The target is the reverse transcriptase/retrotransposon-derived protein RNase H-like domain-containing protein from Elysia.

Target sequence: MNVYALAHLRLLALKSIEFLGHQVSESGSIPLPSKVRAIENFPRPHNVKGLQEFLGMINFYHRFIPHAAALLRPLYSALKKSKPHQIIGWTNDMCESFTSSKAALADATMLSHPKPGASISLTSDASDQAVGAVLEQHVDGFWQPLAFFSKQLRPPEQKYSTFDRELLALYLAIRHFITF

Starting minibinder sequence: MRLVVRLRRSEEDEDVFYLTFYVYTKKPTEEEKKYFRRRLRRLGEFIRDILKAVNPNAEVITKIILIEVN

Structure prediction before any mutation:
């Protein structure tokens, strides 16, 4: 949450403002609609450089997207051993990832502004290949999302037991939210 | 299996915090329960150190609750 943007809204009696690529209001924040439209209209990249540009744009908003690492995995996999000019061969999984990630951003959940003193909940999960988490606050009987986190597991981490992967997911999420 | 951590400030004392770990797991063995408690206790110590860095007067009460699921 950005306290300075919220203070500007209240001081100037505005319904919403745009701040650092976000639309901020009393209700919370969402990705700036003009940036979402630019991502939705982004043409399917022909080469690695174009794919990197797309991934950079959408990754800026990853905290609004549940399980972003899992959604984007086929696209990141295509970058492994690649040079910027290299032509991309699109698989069905990549096409689905490209379409689904655009849809997930367009449908992004509004993230609430933090309330001092509210009870906090961090819920995490791990799959064979990725971890995910949501940070929430309890306000007026409801749990409101504050941010999503996700990350691909490194190869050694993928070999952990089920419990150790779940513990890693929780640890990484705690570290992420405390550091940022 | 699923892990949830929750942090709540005491209504009675603003320096007291309740840190609760919920472990949703199927029929854990006694060895598994012991392992979960050991690992989560260390994670709780990490969180407590962070809270004390922000509020040196903080007292953190940690609980680990195992919940059996189908």
């Amino acid at each position: 949450m950005n306290v300075y943007a919220l203070a500007h809204l209240r001081l100037l009696a505005l319904k919403s403002i745009e701040f650092l690529g976000h639309q901020v209001s009393e209700s919370g924040s969402i990705p700036l609609p003009s940036k979402v439209r630019a991502i939705e209209n982004f043409p399917r990249p022909h080469n690695v450089k174009g794919l990197q540009e797309f991934l950079g744009m959408i990754n800026f908003y990853h905290r609004f997207i549940p399980h972003a690492a899992a959604l984007l995995r086929p696209l990141y996999s295509a970058l492994k051993k690649s040079k910027p000019h290299q032509i991309i061969g699109w698989t069905n999984d990549m096409c689905e990832s490209f379409t689904s990630s655009k849809a997930a951003l367009a449908d992004a959940t509004m993230l609430s502004h933090p309330k001092p003193g509210a009870s906090i909940s961090l819920t995490s999960d791990a799959s064979d290949q990725a971890v995910g988490a949501v940070l929430e606050q309890h306000v007026d009987g409801f749990w409101q999302p504050l941010a999503f986190f996700s990350k691909q597991l490194r190869p050694p981490e993928q070999k952990y037991s089920t419990f150790d992967r779940e513990l890693l997911a929780l640890y990484l999420a705690i570290r992420h939210f405390i550091t940022f | 299996m699923r892990l949830v951590v929750r942090l709540r400030r005491s209504e009675e004392d603003e320096d007291v915090f309740y840190l609760t770990f919920y472990v949703y797991t199927k029929k854990p063995t006694e060895e598994e329960k012991k392992y979960f408690r050991r690992r989560l206790r260390r994670l709780g110590e990490f969180i407590r150190d962070i809270l004390k860095a922000v509020n040196p007067n903080a007292e953190v009460i940690t609980k680990i609750i195992l919940i059996e699921v189908n």

Every structure and every verdict on binding here comes from computation, not from experimental measurement.

The first variant, L3->F, is predicted to be neutral. Binder L3 lies in the first strand, where its backbone hydrogen-bonds to that of target S124 and its side chain rests against F163, E166, L167 and L170 of a target helix. Phenylalanine keeps all of these contacts, so the site seems to accept a larger hydrophobic group without rewarding it. The starting design remains the current lead.

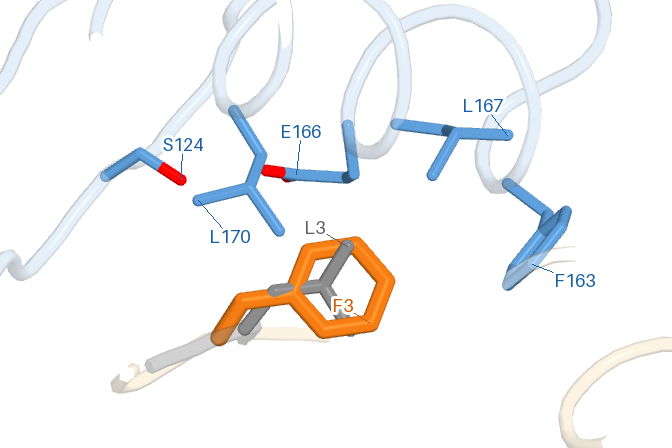
L3->F beside target S124, F163, E166, L167 and L170, with the old side chain in gray, the new one in orange and target residues in blue. Here and below, any dashes link polar atoms that lie close in one sampled model; some don't hold up in repeat predictions, and the text doesn't count them.

Combining R6->S with R39->K is expected to reduce affinity sharply. In the current lead, R6 of the binder's first strand hydrogen-bonds to target S121 and lies against W143, while R39 of its first helix touches target F163 and L167 and forms a salt bridge with D164. The variant cannot be placed reliably on the target, and this pair alone does not reveal which replacement is responsible. Neither is kept.

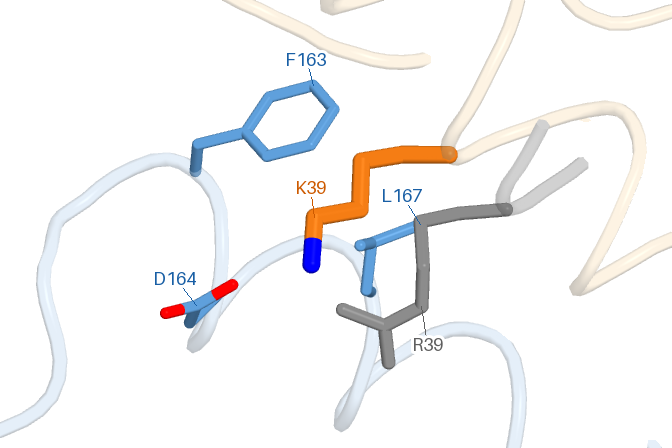
R39->K with target F163, D164 and L167.

R39->L on its own gives a far poorer predicted binder, again with no dependable binding mode. Leucine could in principle supply the nonpolar contact that arginine's stem makes with target F163 and L167, but it is shorter, branched and uncharged. Hydrophobicity alone appears insufficient beside the acidic D164, and the replacement is dropped.

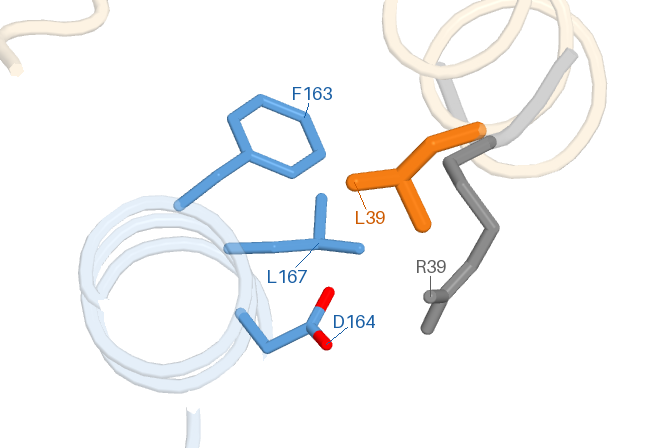
R39->L, laid onto the earlier design's pose, with target F163, D164 and L167.

The single replacement R39->K is predicted to improve binding, and this variant becomes the current lead. Lysine still lies along target F163 and L167, although the salt bridge to D164 is gone. Binder Y35 now presses against D164, L43 reaches target Y171, and V5 meets target L170. The salt bridge is evidently dispensable; a slender, flexible chain with a positive tip may suit the acidic surroundings while letting its neighbours settle. The result also suggests that the earlier pair suffered from R6->S, alone or in combination.

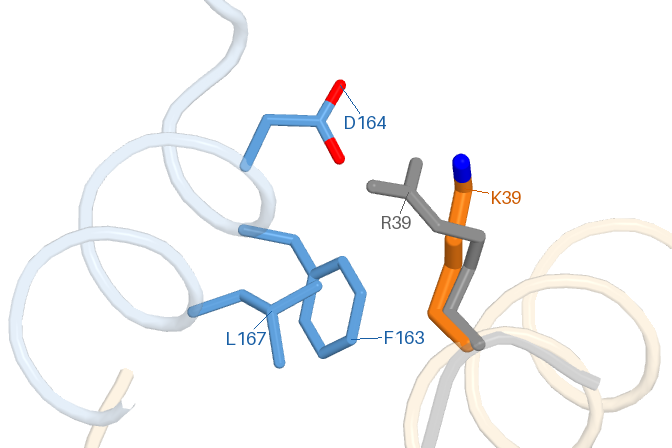
R39->K with target F163, D164 and L167.

L7->W is predicted to be strongly deleterious. Binder L7 contributes through its backbone, which hydrogen-bonds to that of target I120 toward the end of the paired strands. With tryptophan there, no credible complex emerges. The bulky indole may disturb the strand pairing or the binder's own fold, though there are no new contacts to confirm either. Leucine stays.

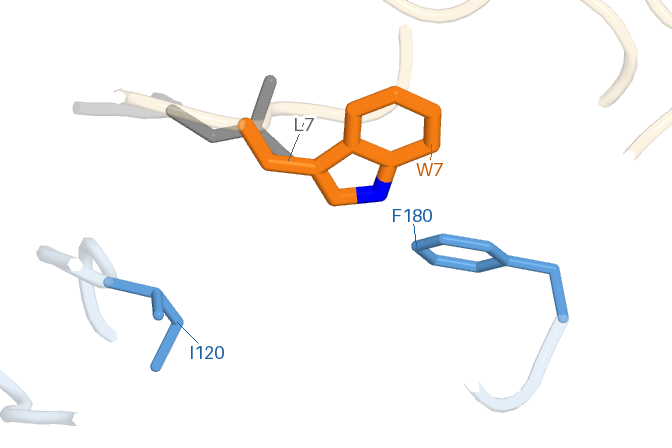
L7->W with target I120 and F180.

The L3->G variant scores below the current lead and is set aside. Glycine preserves the backbone pairing with target S124 and adds a backbone hydrogen bond to E166, but gives up leucine's side-chain contacts with F163, E166, L167 and L170. Binder K39 also loses target F163, and F46 loses target Y171. Backbone bonding apparently cannot make up for an empty hydrophobic site, and glycine's flexibility may loosen the strand as well.

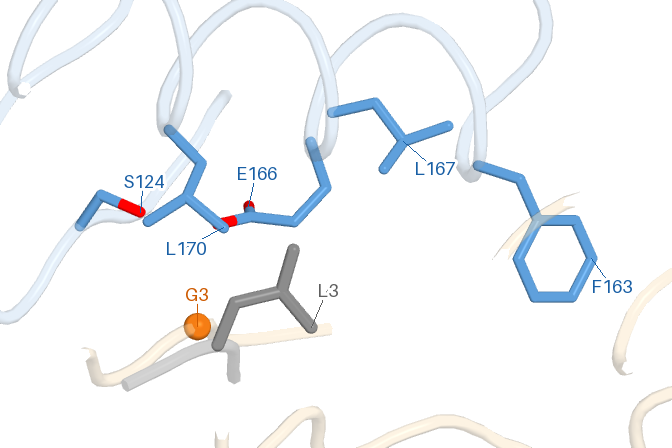
L3->G with target S124, F163, E166, L167 and L170.

M1->F is predicted to impair binding severely. The binder's N-terminal methionine lies against target F163 and E166, whereas phenylalanine contacts T162 and F163 in a shifted pose. The binder strand slips by two residues: V5 takes over from L3 as the partner of target S124, and L7 pairs with target L122. A rigid ring probably fits poorly where the pliable methionine sits, favoring a different register. The current lead is unchanged.

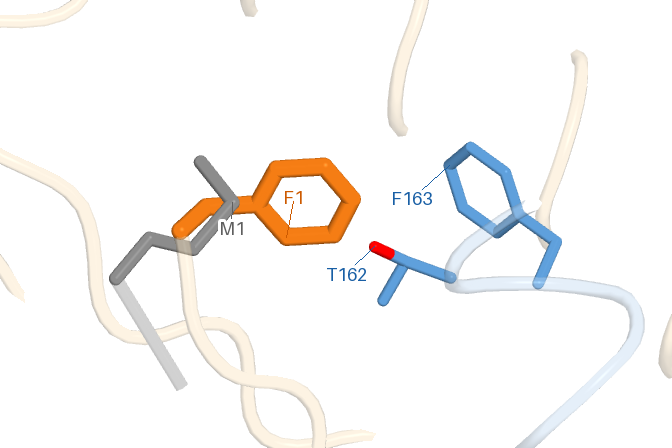
M1->F, with the old binder laid onto the new pose, beside target T162 and F163.

L3->I is expected to enhance affinity and is carried forward in the current lead. Isoleucine keeps the hydrogen bonds to target S124 and the contacts with F163, E166 and L170, though not L167. Binder L40 gains a contact with target F163, while several others disappear, including the hydrogen bond from R6 to target S121. The contacts do not clearly explain the gain. One plausible reason is that a beta-branched residue favors strand geometry while still filling the site that glycine leaves empty.

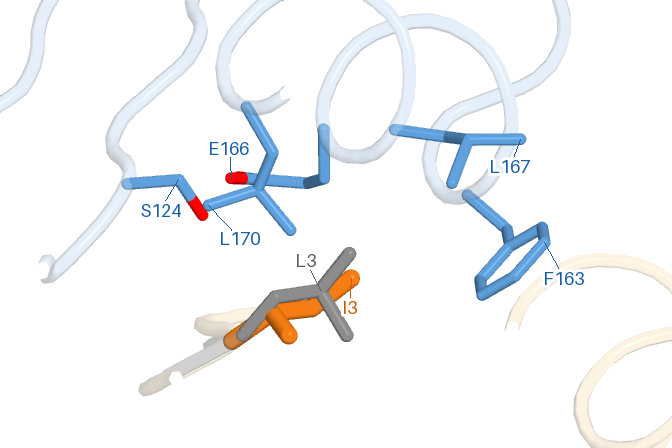
L3->I with target S124, F163, E166, L167 and L170.

With L43->F, the design scores far below the current lead. L43, in the binder's first helix, sits against target L167 and L170; phenylalanine touches L170 and Y171 instead. Binder I3 meanwhile loses target F163 and L170, along with one hydrogen bond to S124. In this sequence context, the ring seems to be accommodated at the expense of the neighbouring strand, and it is not kept.

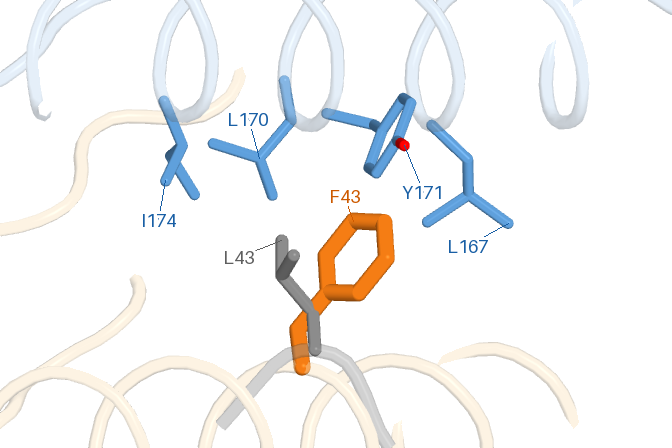
L43->F with target L167, L170, Y171 and I174.

R6->Q leaves predicted binding essentially unchanged. Glutamine lies against target S121 and W143 just as arginine does, and binder R2 picks up a hydrogen bond to the backbone of target S124 and a salt bridge with D125. Position 6 thus seems not to need a charge. What may matter is enough length to reach W143, which serine would lack. The current lead retains R6.

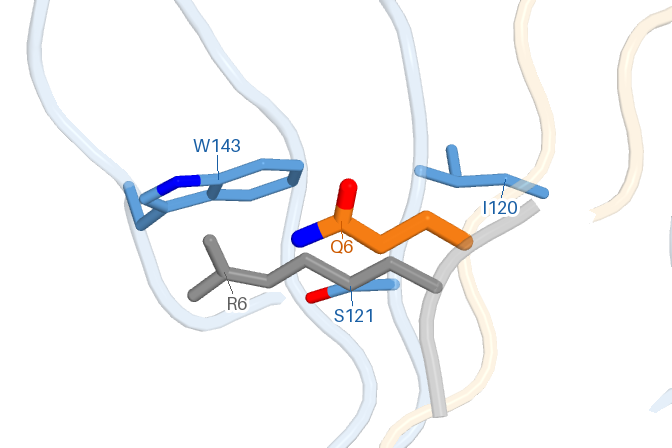
R6->Q with target I120, S121 and W143.

Together, F36->M and F46->L are predicted to be neutral. Both lie in the binder's first helix. Methionine takes over the contact of F36 with target F163, while leucine at 46 keeps target Y171 but no longer reaches I174. Unless the two effects cancel, neither position strictly needs an aromatic ring. The pair is not adopted.

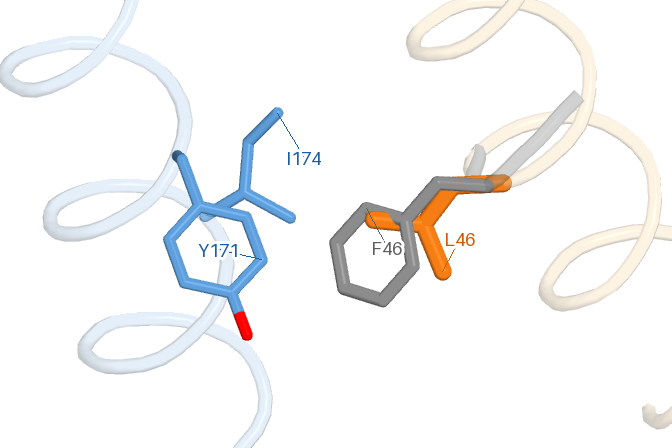
F46->L with target Y171 and I174.

The variant carrying I3->M and F46->I is a poorer predicted binder and is discarded. Methionine maintains the contacts of binder I3 with target F163, E166 and L170, but loses one hydrogen bond to S124. Isoleucine at 46 makes no lasting contact where phenylalanine meets target Y171 and I174, and binder Y35, L40 and L43 each lose a contact too. Either the loss of beta-branching in the strand or the shorter reach from the helix could be responsible.

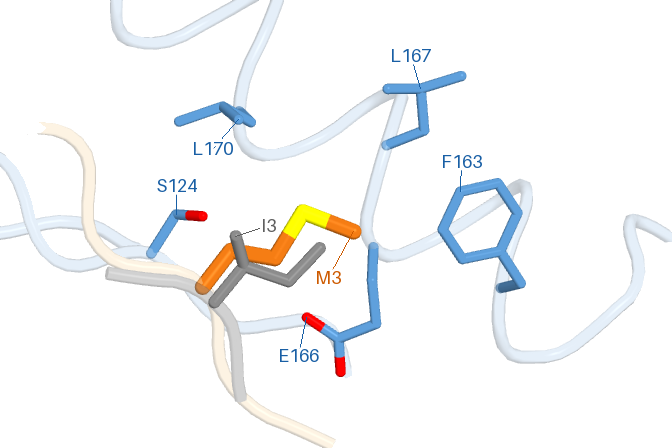
I3->M with target S124, F163, E166, L167 and L170.

M1->E is expected to cause a large drop in affinity. Where binder M1 nestles against target F163 and E166, glutamate only grazes these residues and T162. Binder I3 also loses a hydrogen bond to target S124, and F46 loses target I174. A carboxylate is a poor match for an aromatic ring and is probably repelled by E166. Methionine, flexible and nonpolar, stays in place.

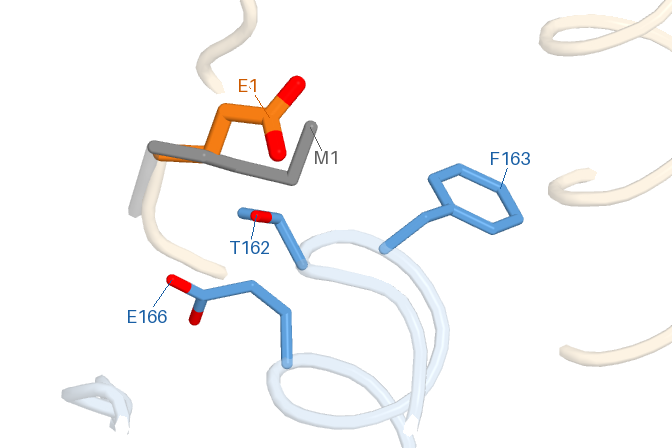
M1->E with target T162, F163 and E166.

Pairing R2->Q with F36->R yields a better predicted binder, and both replacements enter the current lead. Glutamine in the binder's strand touches target T123 as arginine did, and arginine in its helix touches target F163 as phenylalanine did. The contacts therefore offer no explanation. Arginine can lie well against an aromatic ring and may complement the acidic residues near F163, but neither replacement can be credited separately.

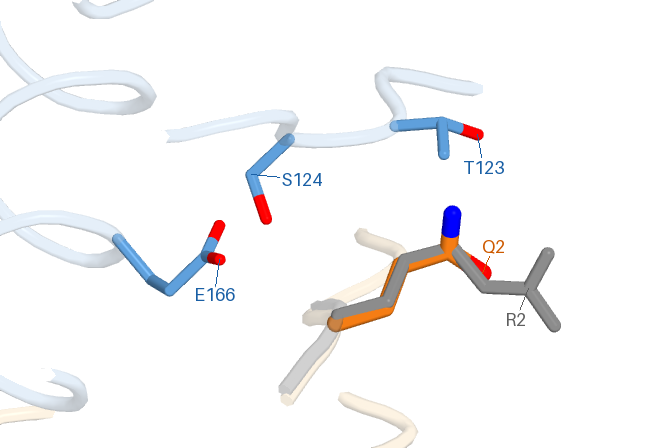
R2->Q with target T123, S124 and E166.

V5->A scores level with the current lead. Alanine at this position in the binder's strand keeps the backbone hydrogen bonding to target L122 and gives up valine's contact with L170. The position appears to contribute mainly through its backbone, unlike position 3, where removing the side chain is costly. Valine is retained.

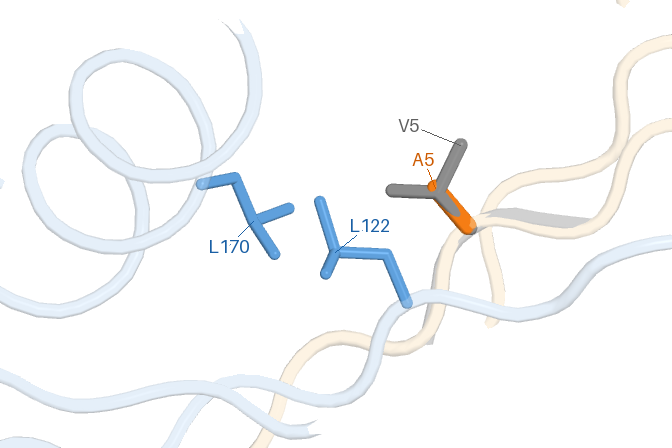
V5->A with target L122 and L170.

L43->F, now made in a binder carrying Q2 and R36, is predicted to be neutral and is not adopted. Phenylalanine keeps leucine's contacts with target L167, L170 and Y171 and adds I174, while binder I3 loses nothing. The contrast with its earlier large penalty suggests that tolerance of the ring depends on the rest of the binder. Even when it fits, the extra contact brings no predicted benefit.

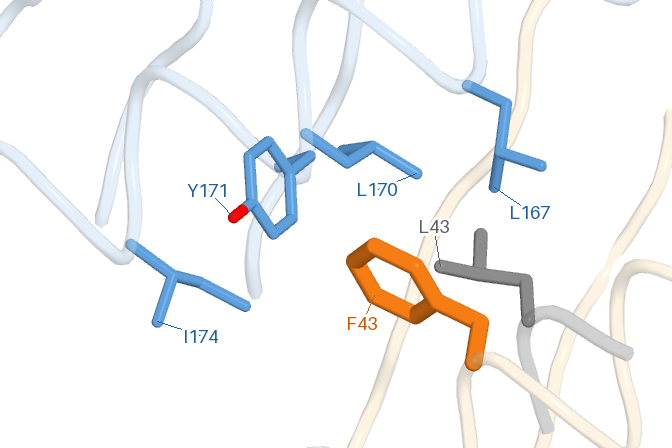
L43->F with target L167, L170, Y171 and I174.

F21->L with P28->E has no appreciable effect on predicted affinity. Position 21 is in the binder's second strand and position 28 in a loop, and neither holds a persistent target contact before or after replacement. Small adjustments appear elsewhere, such as binder M1 meeting target T162 and I3 meeting target L167, but the current lead stands.

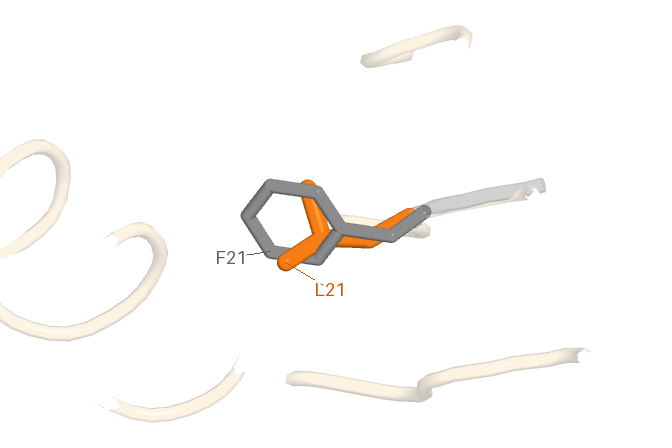
F21->L, with no target residue close enough to be drawn.

A variant combining L43->F and E59->I scores about the same as the current lead. Binder F43 again adds target I174 to the contacts with L167, L170 and Y171, while position 59, in the third strand, stays clear of the target with either residue. Binder L7 gains target L12, and F17 and L51 gain target A13, but I50 loses target I178. These changes bring no net predicted advantage, and neither replacement is kept.

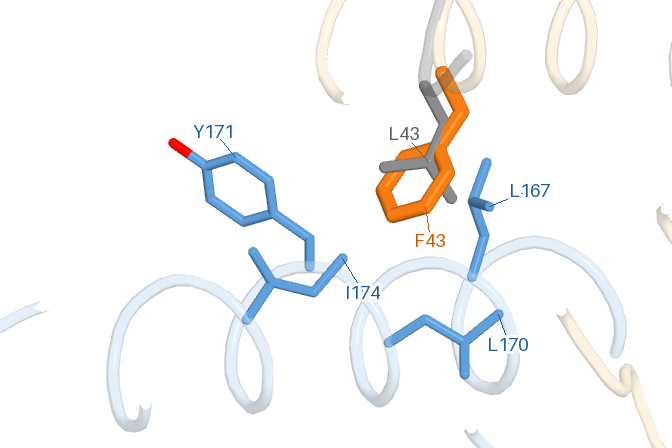
L43->F with target L167, L170, Y171 and I174.

The best design overall carries R2->Q, L3->I, F36->R and K in place of R39. It is a far better predicted binder than the starting design, and its interface is modelled with confidence.

Final sequence: MQIVVRLRRSEEDEDVFYLTFYVYTKKPTEEEKKYRRRKLRRLGEFIRDILKAVNPNAEVITKIILIEVN

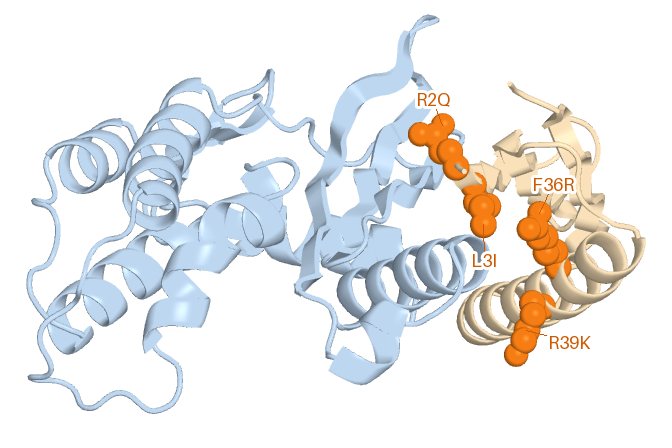
The whole final complex, with the target in pale blue, the binder in pale orange and the side chains that differ from the start as orange spheres.

The predictions favor a binder that pairs a strand with the target's strand and lays a helix along the target's helix. Binder positions 3, 5 and 7 should hold their backbone register with target S124, L122 and I120. Position 3 needs a hydrophobic side chain against target F163, E166 and L170, with isoleucine the best of those tried. Position 1 prefers flexible methionine, position 5 can be small, and position 6 accepts arginine or glutamine against target W143.

In the binder's helix, the predictions favor lysine at 39, beside target F163 and L167, with Y35 hydrogen-bonding to target D164. Arginine at 36 is favored in company with glutamine at 2. Nonpolar L40, L43, F46, I47 and I50 cover the target's hydrophobic stripe from F163 to I178, with leucine the more dependable choice at 43.

The replacements to avoid are phenylalanine or glutamate at 1, glycine at 3, tryptophan at 7, leucine at 39 and probably serine at 6, along with methionine at 3 combined with isoleucine at 46. Added bulk brings no predicted gain at the positions tried; the favored side chains are those that fit while leaving the strand pairing intact.